The target is TolB from Oceanococcus atlanticus, a translocation protein of the bacterial Tol-Pal system. The sequence used here may represent just one domain.

Target sequence: MKKKDATWSPDGEYIIFAAADGKDSENFSNYDIWMVSKEGRGLRQLTTNGSLDALPVVSHDQASIYFVSNRGFVEGIWKIPFPF

The binder is an antibody Fv, with its VH and VL chains each numbered sequentially.

Starting design: VH: EVQLVESGGGLVKPGGSLKLSCTASGFTISDYSMSWVRQTPEKRLEWVAFIRNIGGPTYYPDTVKGRFTISRDNAENTLYLQMSSLKSEDTAIYYCARNEGGIMKYWGLGTTLTVSS VL: DIQMTQSPSSLSASLGGRVTITCKASQDINDLLAWYQHKPGKGPRLLIHYADDLQPGIPSRFSGSGSGRDYSFSISNLEPEDVATYYCLQYQQGRSFGAGTKLELK

This is the structural model for those sequences.
Amino acid sequence: MKKKDATWSPDGEYIIFAAADGKDSENFSNYDIWMVSKEGRGLRQLTTNGSLDALPVVSHDQASIYFVSNRGFVEGIWKIPFPF
Amino acid sequence: EVQLVESGGGLVKPGGSLKLSCTASGFTISDYSMSWVRQTPEKRLEWVAFIRNIGGPTYYPDTVKGRFTISRDNAENTLYLQMSSLKSEDTAIYYCARNEGGIMKYWGLGTTLTVSS
Amino acid sequence: DIQMTQSPSSLSASLGGRVTITCKASQDINDLLAWYQHKPGKGPRLLIHYADDLQPGIPSRFSGSGSGRDYSFSISNLEPEDVATYYCLQYQQGRSFGAGTKLELK
């Protein structure tokens, strides 16, 4: 798994990052947004779209994760709820 | 040492309101996410409110959404649960808890709410 | 909503014995599962988080295991202070407890 664009949640408890599967690491359209605890536990995938998802940013109130995605015709800014 | 002390429980008639308090010591309440959890007479544990440490979003299960409000006063180092439109099924022991690593790690001893005619 | 099915609802076991309690989640919870001990008049006590990580100060006779949807909690060398109700908690999405298991010694 190749990882990039790591950022902290504002509460300091989580790391959010973009990652590609090892089998699909040569296909940049397979980057998705992932989250893990600061202890490296509970690793989970947050986006499953076949697009390139990258550059995650967590809102200051930790309600949302914003990211860049090409899932539309052009690159755009998308958001998902921060998991509770 | 971390301590959480709940207060404000009592007997309330259906449709009534009550505000619970939880005073924290040994830590600064604004540094941690906090929860309220209740134990029903059937001994089930139910999460009922969550507030993030950054004064930000609150979360509630559907069973209490719109009736319960979690809040805190950082100057008083105190967490609150404002409850309104109380129902008999809200009868429970209510616990205040400090979250760490996504879970309730430190708990108070609880305060009892009884909703009865 | 993630539902947790905890079994059994009650247990009776001998001093020095071993018991196992299970929790099954309605969907994958990625090891985001905790085990709590609860005694009357006290707040719940966190024993295990991340399915298998013992909290500091908890005796090694307590253990957890599992993955995906299926999780187990065991107590070996049962002692009188282990009389309590035990709950699992999932924290993958929202927070949901199992129904609890009341443990008594014979």
């Amino acid at each position: 798994m190749k990882k990039k664009d790591a950022t902290w949640s504002p509460d300091g408890e989580y790391i959010i990052f973009a990652a590609a599967d090892g089998k699909d690491s040569e296909n940049f359209s397979n980057y998705d947004i992932w989250m893990v605890s600061k202890e490296g536990r509970g690793l989970r995938q947050l986006t499953t779209n076949g697009s390139l998802d990258a550059l995650p940013v967590v809102s200051h109130d930790q309600a949302s994760i914003y990211f860049v995605s090409n899932r539309g015709f052009v690159e755009g800014i998308w958001k998902i709820p921060f998991p509770f | 040492e971390v301590q959480l002390v709940e207060s404000g429980g009592g007997l309330v008639k259906p449709g009534g309101s009550l505000k619970l308090s939880c005073t924290a010591s040994g830590f600064t309440i604004s540094d941690y996410s906090m929860s309220w959890v209740r134990q029903t007479p059937e001994k089930r544990l139910e999460w009922v409110a969550f507030i993030r440490n950054i004064g930000g979003p609150t979360y509630y299960p559907d069973t209490v959404k719109g009736r319960f409000t979690i809040s805190r006063d950082n100057a008083e180092n105190t967490l609150y649960l404002q409850m309104s439109s109380l129902k008999s099924e809200d009868t429970a022991i209510y616990y205040c808890a400090r979250n760490e690593g996504g879970i309730m790690k430190y708990w108070g001893l609880g305060t009892t709410l009884t909703v009865s005619s | 909503d993630i539902q947790m099915t905890q079994s059994p609802s009650s247990l009776s076991a001998s001093l020095g014995g071993r018991v196992t309690i299970t929790c099954k989640a309605s969907q994958d919870i990625n090891d985001l599962l905790a085990w709590y001990q609860h005694k009357p008049g006290k707040g719940p006590r966190l024993l295990i988080h991340y399915a298998d990580d013992l909290q500091p100060g908890i005796p090694s006779r307590f253990s957890g295991s599992g993955s995906g949807r299926d999780y187990s909690f065991s107590i070996s060398n049962l002692e009188p202070e282990d009389v309590a109700t035990y709950y699992c908690l999932q924290y993958q999405q929202g927070r949901s407890f199992g129904a609890g298991t009341k443990l008594e010694l014979k």

The site consists mostly of loops. VH sits near target P10, D11 and D61 to A63, VL lies along target E39 to R44, and both chains meet the target's last residue, F84. All structures and binding effects here come from computation, not measurement. Each trial modifies the best design so far, called the parent sequence. Binder residues carry a VH or VL label, and unlabelled residues belong to the target.

## Trial 1: VH 57, VH 59 and VL 93

In CDR-H2, VH P57 rests against D61 and A63, and VH Y59 against F84. VL Q93 grazes P83 and F84. If we introduce VH P57K, VH Y59R and VL Q93I, should we expect improvement?

Result: No, expect a large decline. The variant cannot be placed reliably on the target, so there are no contacts to interpret and no single mutation to blame.

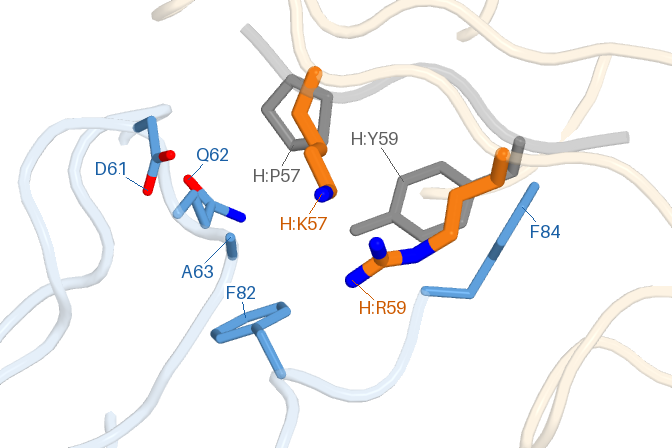
VH Y59R and VH P57K near D61, Q62, A63, F82 and F84, with old side chains gray, new ones orange and target residues blue. The close-ups each come from a single predicted structure, whose polar contacts are dashed; the text goes by what most predictions agree on, which may be fewer bonds.

## Trial 2: VL 30

VL N30, in CDR-L1, only brushes G42, L43 and R44. Is predicted binding preserved in the VL N30Y variant?

Result: Preserved and improved, so VL N30Y joins the parent sequence. The tyrosine lies against G42 and R44, although VL Q92 loses a hydrogen bond to R44. A flat ring probably covers the exposed glycine backbone and the arginine better than a short amide can.

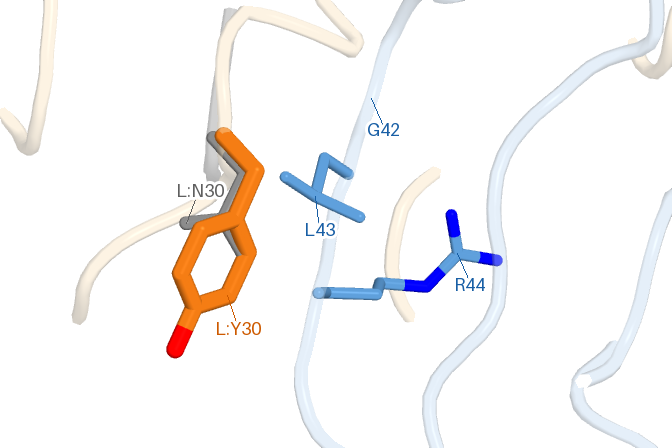
VL N30Y beside G42, L43 and R44.

## Trial 3: VH 54

VH I54, in CDR-H2, touches P10, D11, H60 and D61. Is the VH I54L variant predicted to bind less or more avidly than the parent sequence?

Result: About equally avidly, and isoleucine stays. Leucine retains only the contact with P10, which suggests that the others contribute little.

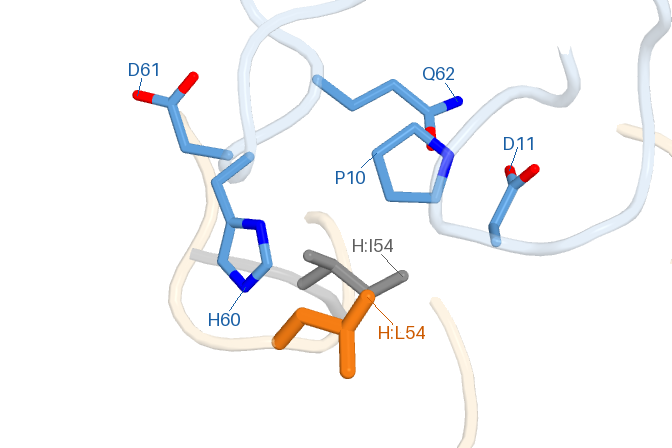
VH I54L among P10, D11, H60, D61 and Q62.

## Trial 4: VH 57, VH 59 and VL 95

VH P57 meets D61 and A63, while VH Y59 and VL R95 both lean on F84. What is the net predicted effect of VH P57F, VH Y59W and VL R95G?

Result: A large net loss, again without a dependable model of the complex. Like trial 1, this variant replaces VH Y59, so disturbing the surroundings of F84 is a plausible but unproven cause.

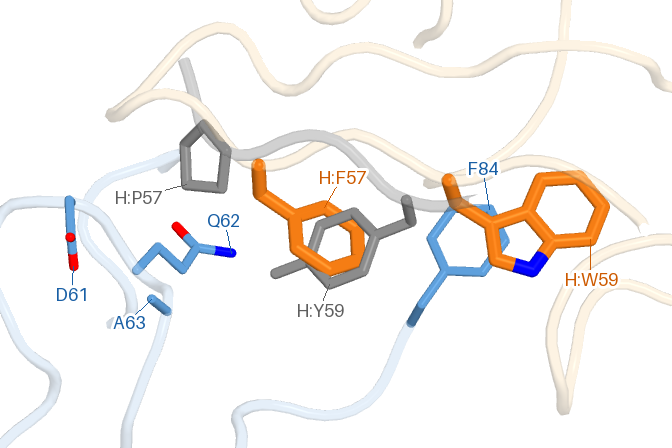
VH P57F and VH Y59W near D61, Q62, A63 and F84.

## Trial 5: VH 54, VH 101 and VL 53

VH I54 touches P10, D11, H60 and D61. VH G101, in CDR-H3, skims E13 and Y14, and VL D53, in CDR-L2, forms a salt bridge with R41. Should we expect VH I54V, VH G101T and VL D53E to improve the binder?

Result: Yes, improvement is expected, and all three are kept. The valine touches P10, D11 and Q62, the glutamate preserves the salt bridge, and the threonine hydrogen bonds to E13 and rests on Y14. Adding a side chain where glycine had none may help, but the credit cannot be divided.

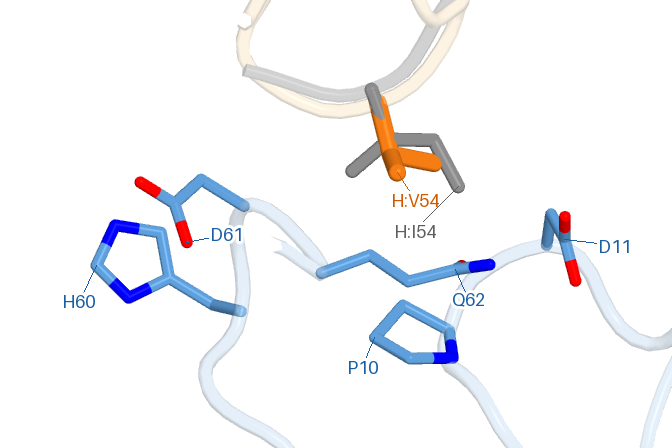
VH I54V among P10, D11, H60, D61 and Q62.

## Trial 6: VL 30

VL Y30 covers G42 and R44. Does modelled binding hold up with VL Y30R?

Result: No, it is reduced, so tyrosine remains. The arginine touches G42 and hydrogen bonds to the L43 backbone, but neither it nor VL L32 now lies against R44. Losing the ring and bringing positive charge near a target arginine could both be costly.

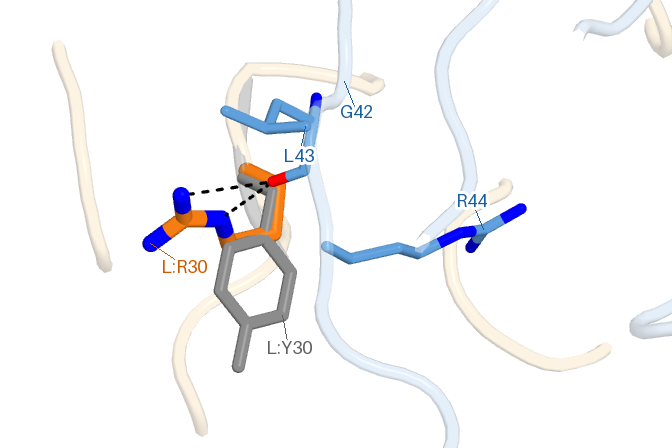
VL Y30R beside G42, L43 and R44.

## Trial 7: VH 57, VL 52 and VL 93

VH P57 touches D61, VL D52 forms a salt bridge with R41, and VL Q93 grazes F84. With VH P57H, VL D52Q and VL Q93I, is binding predicted to be less or more avid?

Result: Less avid, and none is kept. The histidine hydrogen bonds to D61 and reaches A63, while the isoleucine still only grazes F84. R41 loses its salt bridges to both VL 52 and VL D31, and VH R52 loses its bond to the P83 backbone. Weaker charge pairing at R41 is a likely contributor, though it is not isolated.

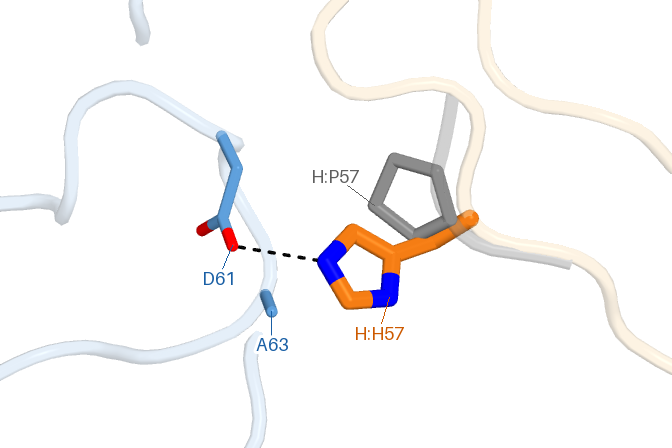
VH P57H next to D61 and A63.

## Trial 8: VH 57

VH P57 rests against D61. What net effect is computed for VH P57N?

Result: Essentially none, and proline stays. The asparagine hydrogen bonds to the D61 backbone, but VH R52 loses its bonds to the backbone of Q62 and P83. The gain and loss may cancel.

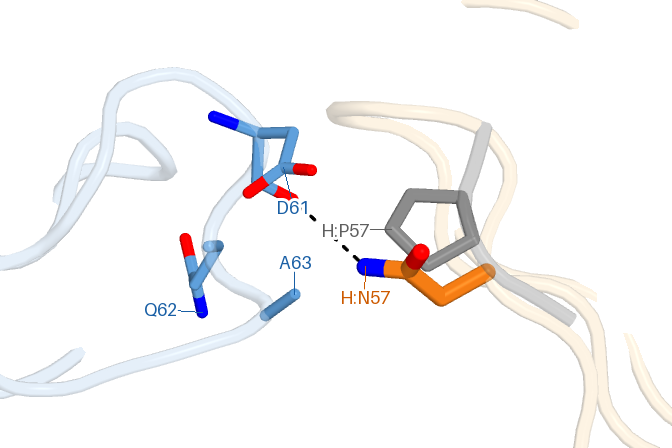
VH P57N near D61, Q62 and A63.

## Trial 9: VL 92

VL Q92, in CDR-L3, lies against R44. If we introduce VL Q92E, should we expect improvement?

Result: No, expect no meaningful change, so glutamine stays. The glutamate keeps the contact and adds a salt bridge to R44. That attraction may only repay the cost of stripping water from the charges.

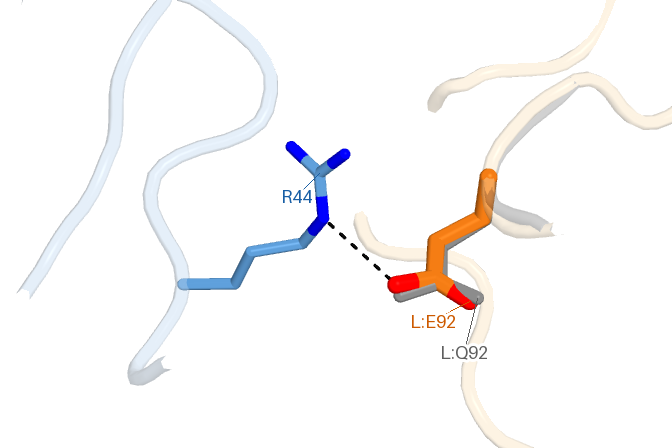
VL Q92E beside R44.

## Trial 10: VH 52

VH R52, in CDR-H2, lies against Q62 and hydrogen bonds to the backbone of Q62 and P83. Is predicted binding preserved with VH R52G?

Result: No, it is reduced, and arginine is retained. Glycine makes no lasting target contact, and VH V54 also loses touch with Q62. The long side chain appears to tie this part of the site together, and glycine may also loosen the loop.

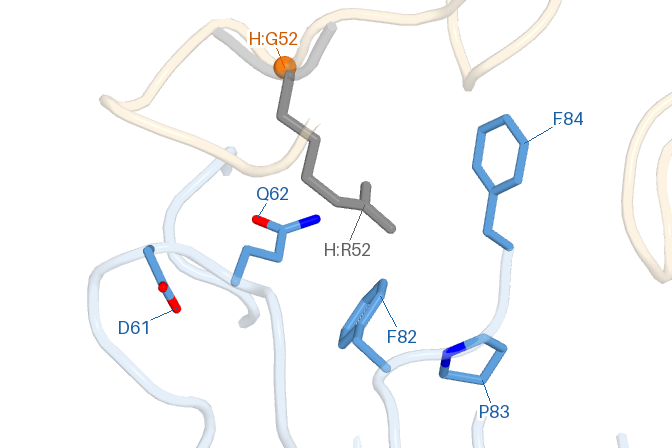
VH R52G near D61, Q62, F82, P83 and F84.

## Trial 11: VH 101

VH T101 hydrogen bonds to E13 and rests on Y14. Should we expect the VH T101R variant to bind less or more avidly?

Result: Less avidly, so threonine stays. The arginine leaves E13 and Y14 for a salt bridge with E39. Meanwhile, VL Y50 loses its bond to S37 and VL D31 its salt bridge to R41. The long side chain seems to intrude on a patch that VL already serves.

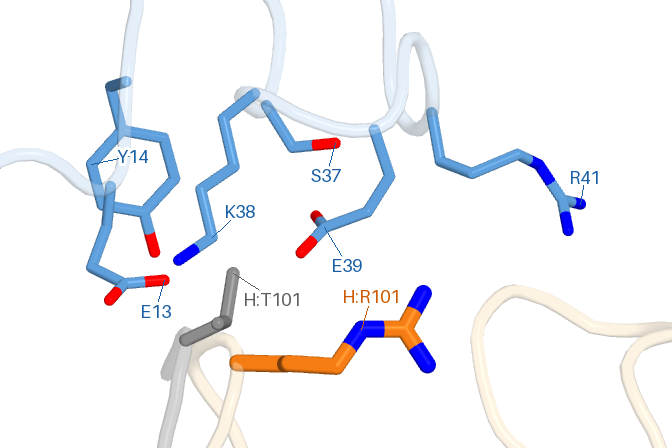
VH T101R amid E13, Y14, S37, K38, E39 and R41.

## Trial 12: VL 91

VL Y91, in CDR-L3, has no consistent contact with the target. What is the net predicted effect of VL Y91S?

Result: A net gain, and the mutation is carried forward. Serine has no steady contact either, but VH T101 gains a backbone hydrogen bond to E13, and VL Q92 a hydrogen bond to R44. The effect looks indirect: removing the ring may let the neighboring loops settle.

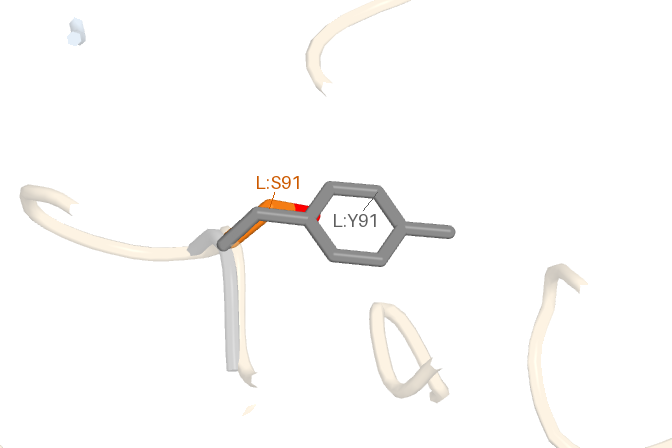
VL Y91S, with no target residue near enough to draw.

## Trial 13: VL 50

VL Y50, in CDR-L2, hydrogen bonds to S37 and E39, lies against E39 and R41, and makes a backbone hydrogen bond with R41. Should we expect VL Y50W to improve the binder?

Result: No, expect a large decline, so tyrosine stays. Tryptophan holds on to R41 but loses S37 and E39, and the VL D31 salt bridge to R41 also disappears. This position probably needs both the size and the hydroxyl of tyrosine.

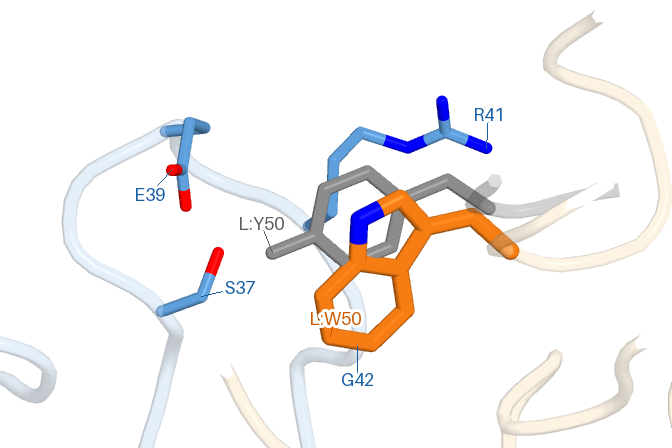
VL Y50W beside S37, E39, R41 and G42.

## Trial 14: VH 57

VH P57 still touches D61, in a parent sequence that now carries VL S91. Is predicted binding preserved with VH P57N in this background?

Result: Yes, essentially preserved, and proline again stays. The asparagine bonds to the D61 backbone and touches A63, while VH R52 loses its bonds to Q62 and P83. This looks like the same even trade as in trial 8.

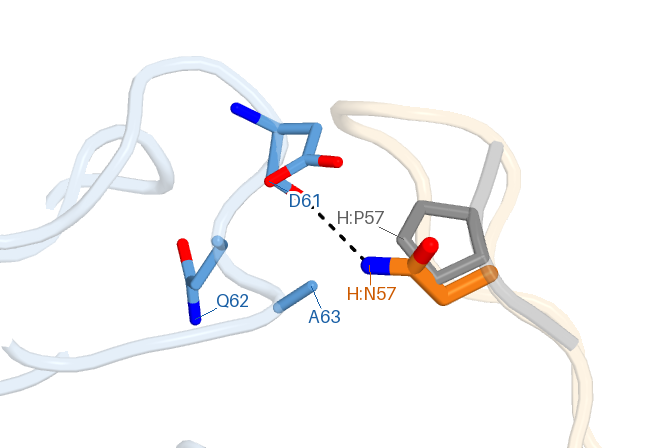
VH P57N near D61, Q62 and A63.

## Trial 15: VH 100

VH E100, in CDR-H3, makes only glancing contact with E13. Is the VH E100D variant predicted to bind less or more avidly?

Result: Less avidly, and glutamate is retained. Aspartate has no stable target contact, and VH T101 swaps its backbone hydrogen bond to E13 for side-chain contacts. Since the charge is unchanged, a shift in loop shape is the likelier cause.

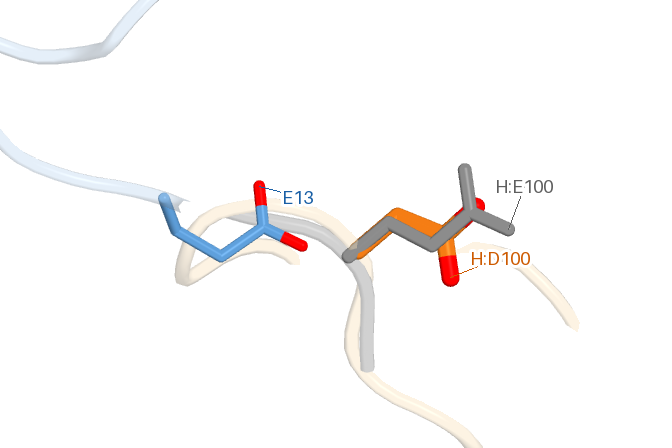
VH E100D near E13.

## Trial 16: VH 50

VH F50, in CDR-H2, sits against F84. What is the net computed effect of VH F50I?

Result: A net loss, so phenylalanine stays. Isoleucine still touches F84, so the contacts alone do not explain the drop. An aromatic ring may simply fit the target's ring better than a branched side chain does.

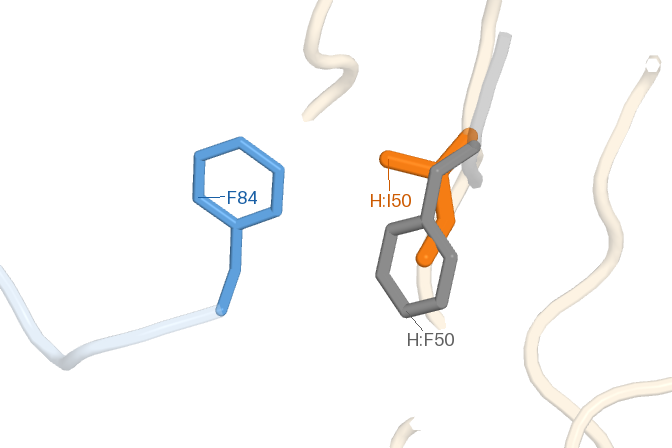
VH F50I against F84.

## Trial 17: VH 101, VL 32 and VL 53

VH T101 bonds to E13 through its backbone and rests on Y14. VL L32 covers G42 and R44, and VL E53 lies along R41 in a salt bridge. Should we expect improvement from VH T101W, VL L32N and VL E53D?

Result: No, expect a large decline, and none is kept. The tryptophan retains the E13 bond but moves onto K38 and E39, the asparagine merely brushes G42, and the aspartate keeps only the salt bridge. VH G102 loses its backbone bond to Y14, and VL Y50 its bonds to S37 and E39. Crowding from VH 101 would echo trial 11, but any of the three could contribute.

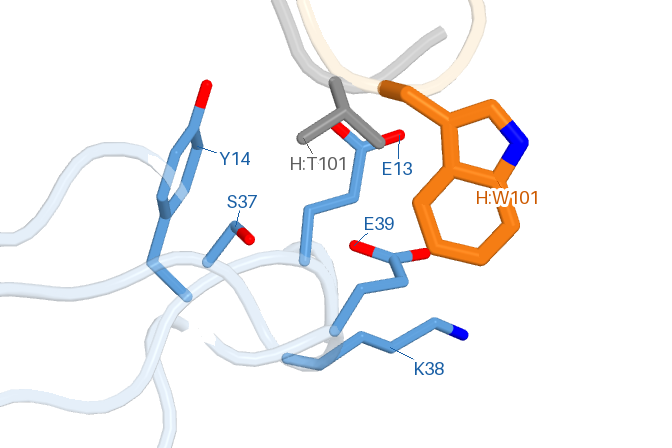
VH T101W amid E13, Y14, S37, K38 and E39.

## Trial 18: VH 53

VH N53, in CDR-H2, lightly touches D11. Is modelled binding preserved with VH N53S?

Result: Yes, essentially preserved, and asparagine stays. Serine touches D11 just as lightly, suggesting that neither side chain contributes much.

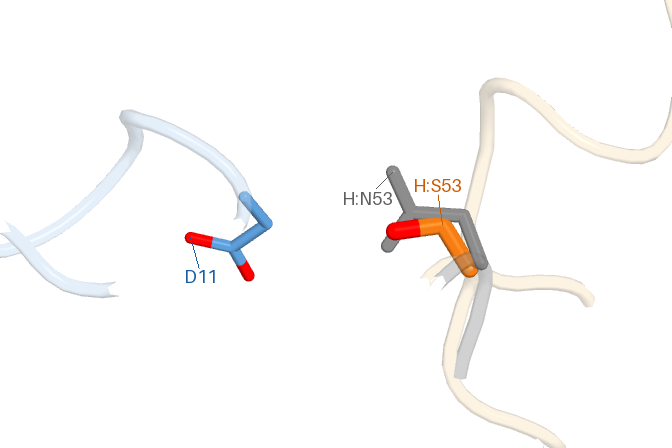
VH N53S near D11.

## What the predictions favor

The best design comes from trial 12 and carries VH I54V, VH G101T, VL N30Y, VL D53E and VL Y91S. It is predicted to bind far better than the starting design, with a confidently modelled interface.

Final design: VH: EVQLVESGGGLVKPGGSLKLSCTASGFTISDYSMSWVRQTPEKRLEWVAFIRNVGGPTYYPDTVKGRFTISRDNAENTLYLQMSSLKSEDTAIYYCARNETGIMKYWGLGTTLTVSS VL: DIQMTQSPSSLSASLGGRVTITCKASQDIYDLLAWYQHKPGKGPRLLIHYADELQPGIPSRFSGSGSGRDYSFSISNLEPEDVATYYCLQSQQGRSFGAGTKLELK

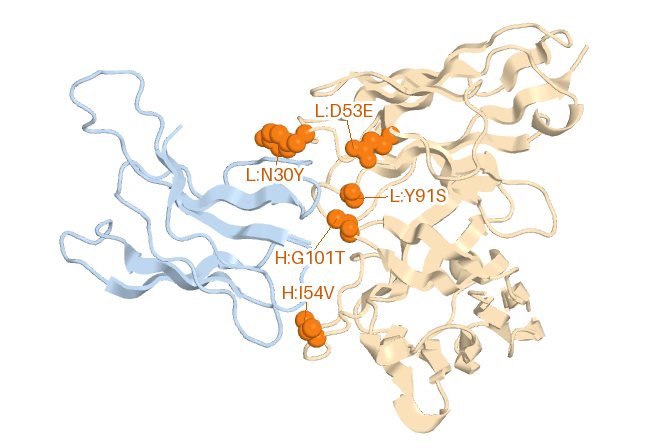
The final complex, with the target pale blue, the binder pale orange and side chains that differ from the start as orange spheres.

On VL, the predictions favor tyrosine at 50 to bond with S37 and E39, and acidic side chains at 31, 52 and 53 around R41. Over G42 and R44, they favor VL Y30 alongside VL L32. Behind the interface, a small serine at VL 91 does better than tyrosine.

At F84, they favor keeping the aromatic cluster of VH W47, VH F50 and VH Y59, together with VL R95 and the backbone bond from VL G94, although only VH F50 is tested alone. VH R52 supplies the reach to bond with the Q62 and P83 backbone. In CDR-H3, the preference is for glutamate at VH 100 and a compact threonine at VH 101, beside E13 and Y14.

There is some latitude at VH 53, VH 54, VH 57 and VL 92, where modest single substitutions leave predicted binding about the same. The predictions argue against long or bulky side chains at VH 101, tryptophan at VL 50, arginine at VL 30, and a new polar contact that costs the established bonds around S37, E39 and R41.